Shaping a minibinder for a WG repeat-containing protein

How can a small protein cover oily side chains that lie among charged ones? Shielding the oily groups from water is favorable, but burying a neighboring charge without a partner is costly. This site on a WG repeat-containing protein from Bacteroidales poses that problem, mixing aromatic rings with acids and lysines, mostly on loops. All structures and binding changes here come from computation, not experiment.

Target: MKTKTVLIVLLCLSACVYAQDSKLYKYYPDFIKDESLSGFMDVNGKIIIPAGKYADIFTDEFDKIAFVSIRGRQGIYAIDRNEQILFQVYNYEVFPDKITNGLFRIIENDKMGFANMDGQIVIKPQYKFVYPFQKNGYAIFCENGIWTKLDNEHLVLKGKWGAIDRKGTVIISPVYDGGSENYLKKDGKRYRLNSAGELILK

Starting binder: MSKQVLEFKKKVKDDLKEYFEEAGIEDIEGFQLMAKKKGGKRIRRFKSEDVDIIVTMDKEGKIIDFKIKVEEE

Predicted starting complex, target first:
């Protein structure tokens, strides 16, 4: 067994490095009985994260981060391979944010930002609201604003809207009166960003 | 992907066949599946790069609501 100290240390270090470098795969003990009960196994089928340790697992292949929910705690979180909580992920109802151009929205203290699939915060939480990145590499944001009742069923964020690139650089100053995922609005007119970051009347 | 997951995806495709055909969706076999329970209901999301499907089922597994979004070019 070893040059036991050196071989044990090398075996442990090699096994830990190899296991941490290889992806983990979501598994279901019995999908028919409970398709929300899942865990993570390695490429050889060894259970690494037992099913049920997290309330929900939303990630199929766990490379550097996975999206999970935790019992007794609201929201969706990104965890690393050491099962450390990195940040809260923006969620639409009960599912994690979509990933566009390797970026997804995160939340901290009622502000939104972006992280990547390496678990790095790319744009620090700073926006009252920001839409997901478009495929063209831009995102529409409102830095400050007040949620205002539009009618009995709808709220609108009243504030000024602009656009950022994937580095968080402001490319359209926040001077527009409305925003959606794919357009800015001012004086009843809608403007879309082209791939060069230029506004085009729609 | 487990055999049970594949059979579940095929069942959902069969149950929503007309809507999938209208939306131009031939199958969901390669889609990412997310699942959650909420208030006695089972909520399932099937996602690809351009398609996002959310299906709500009762506790017996019957589809009671769904939403299909297809991103256009």
């Amino acid at each position: 067994m070893k040059t036991k100290t050196v071989l044990i240390v090398l075996l442990c270090l090699s096994a830990c490095v190899y296991a941490q470098d290889s992806k983990l795969y979501k598994y279901y003990p019995d999908f028919i009985k409970d398709e929300s009960l899942s865990g993570f196994m390695d490429v050889n089928g060894k259970i690494i994260i037992p099913a049920g340790k997290y309330a929900d697992i939303f990630t199929d292949e766990f490379d550097k981060i996975a999206f999970v929910s935790i019992r007794g705690r609201q929201g969706i979180y990104a965890i690393d391979r050491n099962e450390q909580i990195l940040f809260q992920v923006y969620n639409y109802e009960v599912f994690p944010d979509k990933i566009t151009n390797g970026l997804f929205r995160i939340i901290e203290n009622d502000k939104m930002g972006f992280a990547n699939m390496d678990g790095q915060i790319v744009i620090k939480p700073q926006y009252k609201f920001v839409y997901p990145f478009q495929k063209n590499g831009y995102a529409i944001f409102c830095e400050n604003g007040i949620w205002t009742k539009l009618d009995n069923e709808h709220l609108v964020l009243k504030g000024k809207w602009g656009a950022i690139d994937r580095k968080g650089t402001v490319i359209i100053s926040p001077v527009y009166d409305g925003g959606s995922e794919n357009y800015l609005k001012k004086d009843g007119k809608r403007y879309r960003l082209n791939s060069a970051g230029e506004l085009i009347l729609k | 992907m487990s055999k049970q997951v594949l059979e579940f995806k095929k069942k959902v495709k069969d149950d929503l066949k007309e809507y999938f055909e209208e939306a131009g969706i031939e199958d969901i076999e390669g889609f990412q599946l997310m699942a959650k329970k909420k208030g006695g209901k089972r909520i399932r999301r099937f996602k690809s790069e351009d398609v996002d499907i959310i299906v709500t089922m009762d506790k017996e597994g019957k589809i009671i609501d769904f939403k299909i979004k297809v991103e256009e070019e």

Each candidate makes one or more swaps in the template, the best version of the 73-residue binder so far. Swapped positions always belong to the binder.

The first candidate makes K47→Q in strand 2, where the lysine grazes target K98. Once it is made, the binder is predicted to grip more tightly, and this becomes the template. Glutamine also only grazes K98, but binder E49 gains a backbone hydrogen bond to that residue, and binder K69 pairs with target E181. Removing repulsion between two lysines may explain the gain.

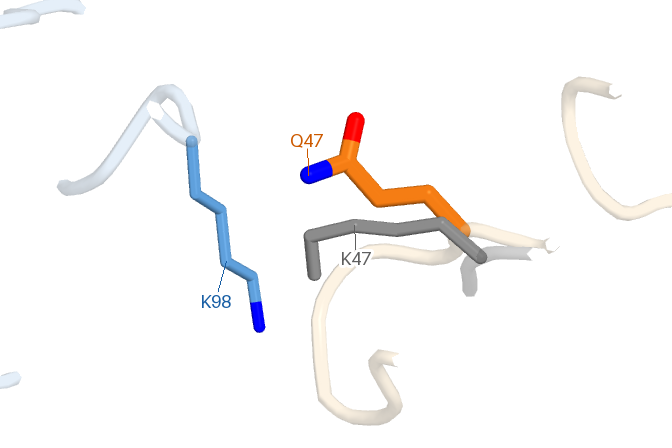
K47→Q beside target K98, with the old side chain gray, the new one orange and the target blue. Throughout, dashed lines are the polar contacts of just the one model drawn; some don't hold up in repeat predictions, and the text doesn't count them.

Next come Q4→H, Q47→E and E49→Y. In helix 1, Q4 rests against target F31 and I32 and hydrogen-bonds to the F31 backbone; the other two meet target K98. The swaps leave the predicted hold far looser, and the template stays. No reliable bound arrangement emerges, so contacts cannot explain the loss.

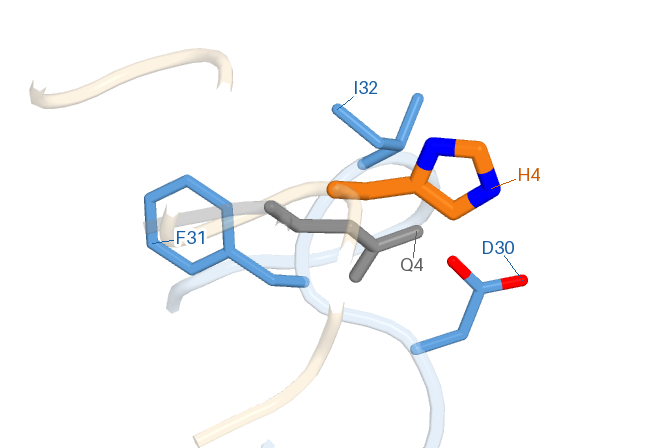
Q4→H laid onto the earlier design's pose, with target D30, F31 and I32.

K36→A, K38→H and I54→V follow. In strand 1, K36 forms a salt bridge with target D56 and touches V94 and F95, while K38 brushes V94; I54, in strand 3, meets target Y92 and E93. The modelled interface is plausibly less stable, so the swaps are dropped. A36 and H38 both touch target V94, but the D56 bridge and the contacts of position 54 disappear, and either loss could matter.

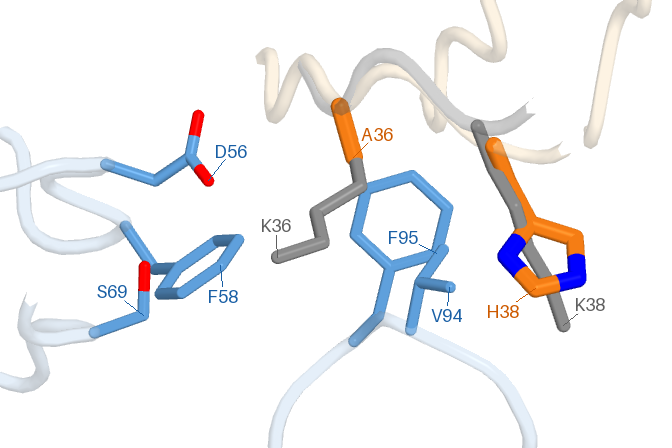
K36→A and K38→H with target D56, F58, S69, V94 and F95.

R45→K changes a strand 2 arginine that lies against target F95 and hydrogen-bonds to the P96 backbone. In the prediction, it neither helps nor hurts binding, and the template stands. Lysine keeps the F95 contact but loses the bond. New links from binder S48 and D52 to target K98 may offset this and the salt bridges lost elsewhere.

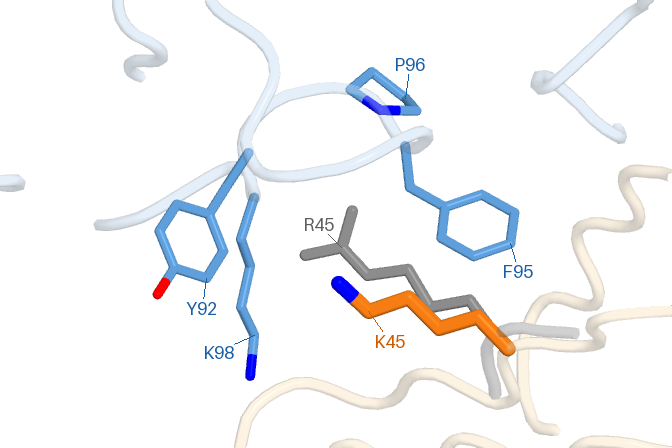
R45→K with target Y92, F95, P96 and K98.

Q4→E puts an acid in place of the amide that bonds to the backbone of target F31. Swapped into the template, it does not appreciably alter predicted binding and is not kept. Glutamate loses the bond but still lies against target F31 and I32, suggesting that this bond alone contributes little.

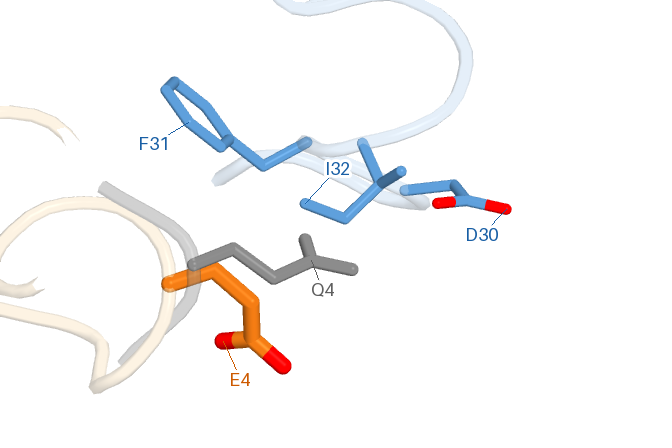
Q4→E with target D30, F31 and I32.

Another candidate combines K37→R, I43→Y and E73→Q. K37 in strand 1 pairs with target D34, I43 in strand 2 covers target V94 and F95, and terminal E73 skims target K135. With these made, the binder is expected to grip more tightly, and it becomes the template. R37 now bridges to target E35 and bonds to the K33 backbone, Y43 covers the same pair, and Q73 has no lasting contact. Arginine's reach or tyrosine's broad ring may help, but neither is tested alone.

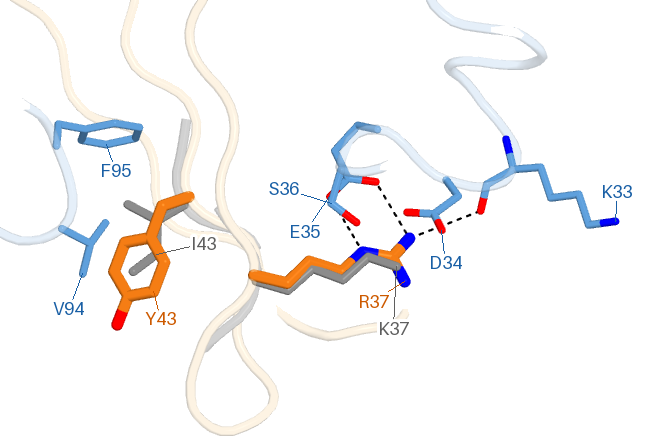
K37→R and I43→Y with target K33, D34, E35, S36, V94 and F95.

R45→K returns on this template, where the arginine still meets target F95 and P96. It leaves the computed hold far looser and is set aside. No dependable complex emerges to show why, but a swap's outcome evidently need not transfer between templates.

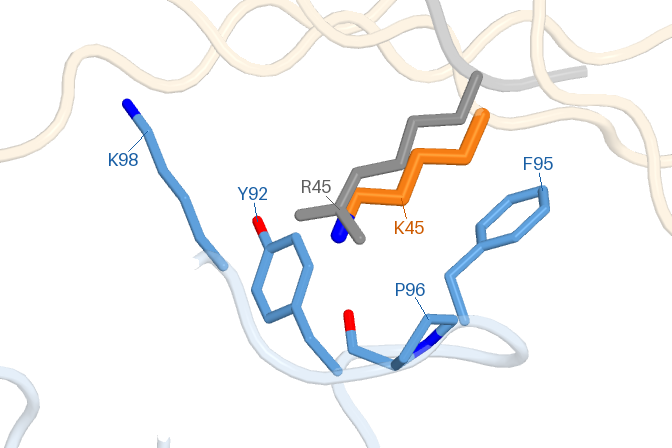
R45→K laid onto the earlier design's pose, with target Y92, F95, P96 and K98.

Now Q32→H and R44→F accompany R45→K. Q32 in strand 1 only brushes target D60, R44 in strand 2 pairs with target E35, and R45 sits as before. The predicted interface is far more stable, and all three enter the template. H32 hydrogen-bonds to target D60 and the F58 backbone and touches T59. F44 lies against target E35, K45 against F95, and binder Q47, S48 and D52 engage target K98. Since R45→K alone does poorly here, the gain probably depends on one or both companions.

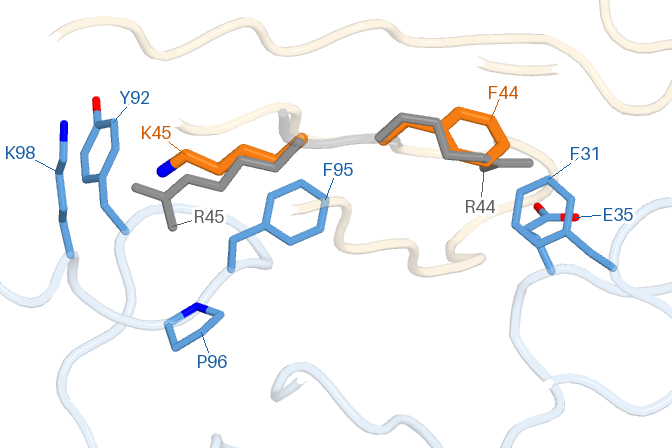
R44→F and R45→K with target F31, E35, Y92, F95, P96 and K98.

L33→F, A35→L and K36→L alter strand 1, where L33 meets target K26 and F31, A35 touches target E35, and K36 pairs with target D56. Evaluated together, they hurt predicted binding and are discarded. F33 and L35 reach target Y28, and L36 touches target F58, V94 and F95. The added oily contact may not repay the lost salt bridge.

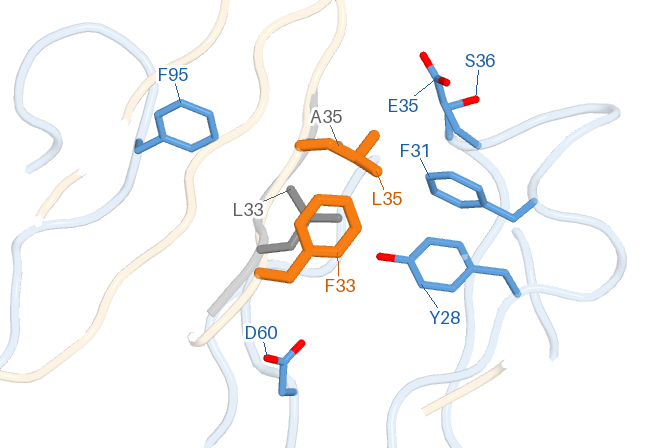
A35→L and L33→F with target Y28, F31, E35, S36, D60 and F95.

D50→N, V51→M and D52→L span the entry to strand 3. D52 forms a salt bridge with target K98, which the other two graze. Placed in the template, they impair modelled binding and are not retained. None keeps a stable contact, and binder S48 and E49 lose their backbone bonds to K98. A new bridge from binder E71 to that lysine apparently does not compensate.

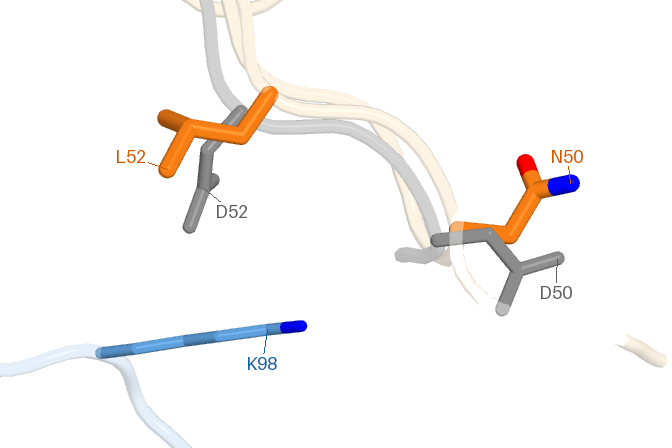
D52→L and D50→N with target K98.

Next are F44→Y, D50→P and E72→M. F44 rests on target E35, D50 skims target K98, and the E72 backbone bonds to target K135. The binder is predicted to grip more loosely, so the template stays. Y44 adds a hydrogen bond to E35, but binder R42 loses its bridge there, and the K135 bond goes. Binder Q47 and S48 also let go of target K98, perhaps because proline reshapes the loop.

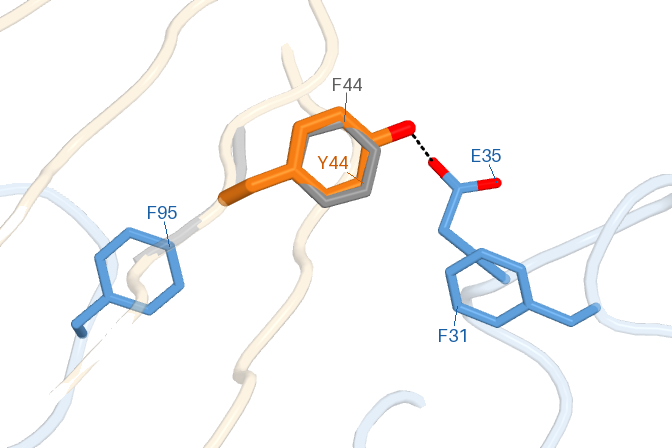
F44→Y with target F31, E35 and F95.

M34→I, K36→L and R42→N replace a strand 1 methionine nestled against target F58, F95 and P96, and the bases paired with target D56 and E35. They leave the predicted hold far looser and are dropped. I34 no longer reaches P96, and both bridges vanish, plausibly weakening shape fit and charge pairing together.

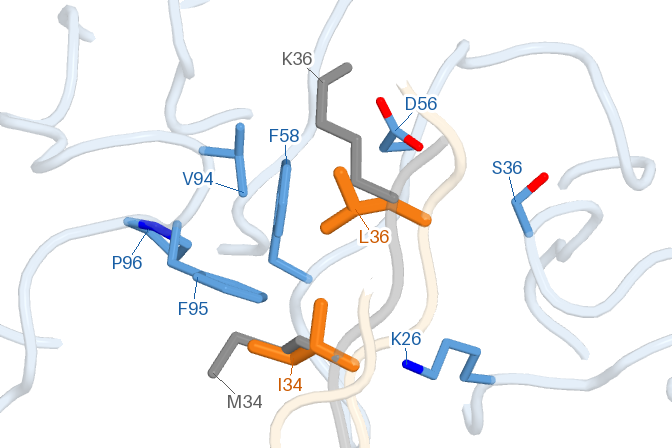
K36→L and M34→I with target K26, S36, D56, F58, V94, F95 and P96.

Consider Q4→R, H32→Y and D50→G. In this template Q4 hydrogen-bonds to target D30, F31 and I32, H32 bonds to target F58 and D60, and D50 grazes target K98. The computed interface is plausibly less stable, and the template stands. R4 bridges to D30 but leaves F31, while Y32 merely touches D60. Lost hydrogen bonds, including those from binder S48 and E49 to K98, may outweigh the new bridge.

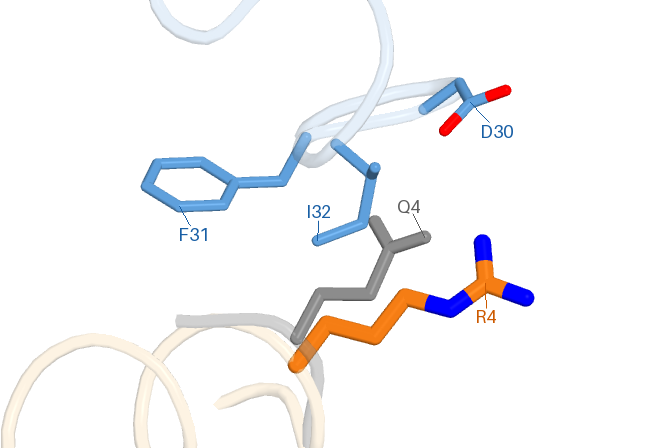
Q4→R with target D30, F31 and I32.

R42→K, Y43→D and K45→V rework strand 2, where R42 pairs with target E35, Y43 covers target V94 and F95, and K45 touches F95. The evaluation predicts that they hurt binding greatly, so none is kept. K42 preserves the bridge and V45 still meets F95, but D43 loses V94. An acid against an oily patch is the likeliest cause, though it is not isolated.

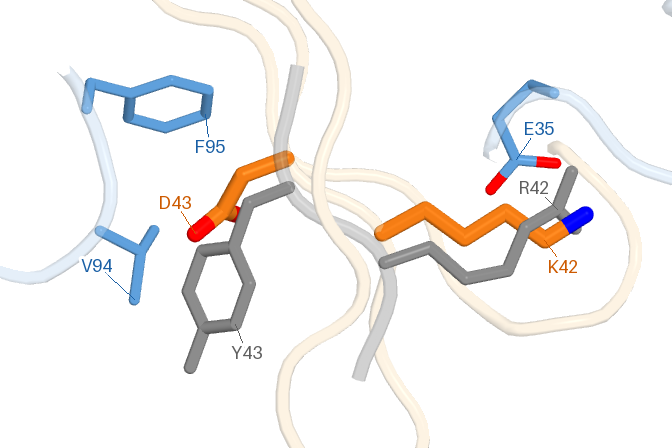
Y43→D and R42→K with target E35, V94 and F95.

K38→Y, K45→W and D52→Y replace residues that respectively brush target V94, touch F95 and pair with K98. Swapped in, they impair predicted binding, and the template is unchanged. Y38 settles against target V94 and W45 against Y92 and F95, but Y52 and binder residues 47 to 49 lose their links to target K98. The larger rings seem not to make up for this.

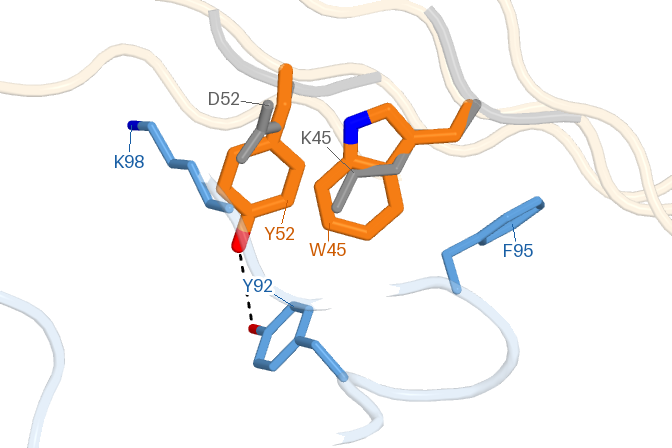
K45→W and D52→Y with target Y92, F95 and K98.

The best design carries Q32→H, K37→R, I43→Y, R44→F, R45→K, K47→Q and E73→Q. It is predicted to bind far better than the start, with a confidently modelled interface.

Final binder: MSKQVLEFKKKVKDDLKEYFEEAGIEDIEGFHLMAKRKGGKRYFKFQSEDVDIIVTMDKEGKIIDFKIKVEEQ

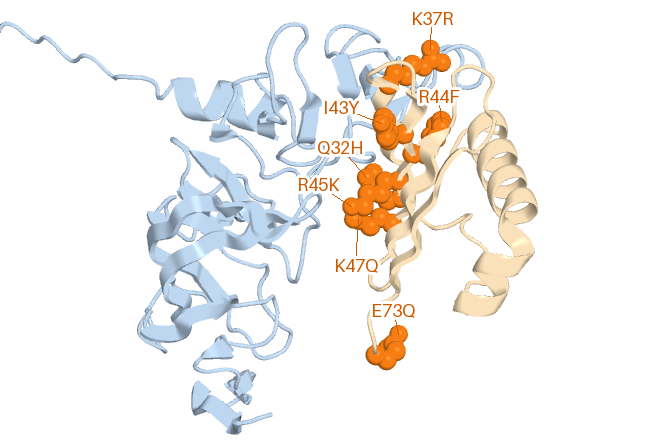
The final complex, with the target pale blue, the binder pale orange and side chains that differ from the start as orange spheres.

The predictions favor nonpolar cover ringed by specific polar partners. Binder V5, F8 and L33 cover target F31, with Q4 bonding alongside, while M34 and Y43 between them cover target F58, V94, F95 and P96. For the target's acids, the favored design offers H32 to D60, K36 to D56, R37 to D34 and E35, and R42 to E35. Around target K98, it has a neutral Q47, an acidic D52 and backbone bonds from S48 and E49. Binder F44 and K45 are supported as a set with H32.

Although most of the evidence comes from grouped swaps, the predictions argue against trading binder K36 or D52 for uncharged, oily side chains, placing an acid at position 43, or disturbing the loop that holds target K98.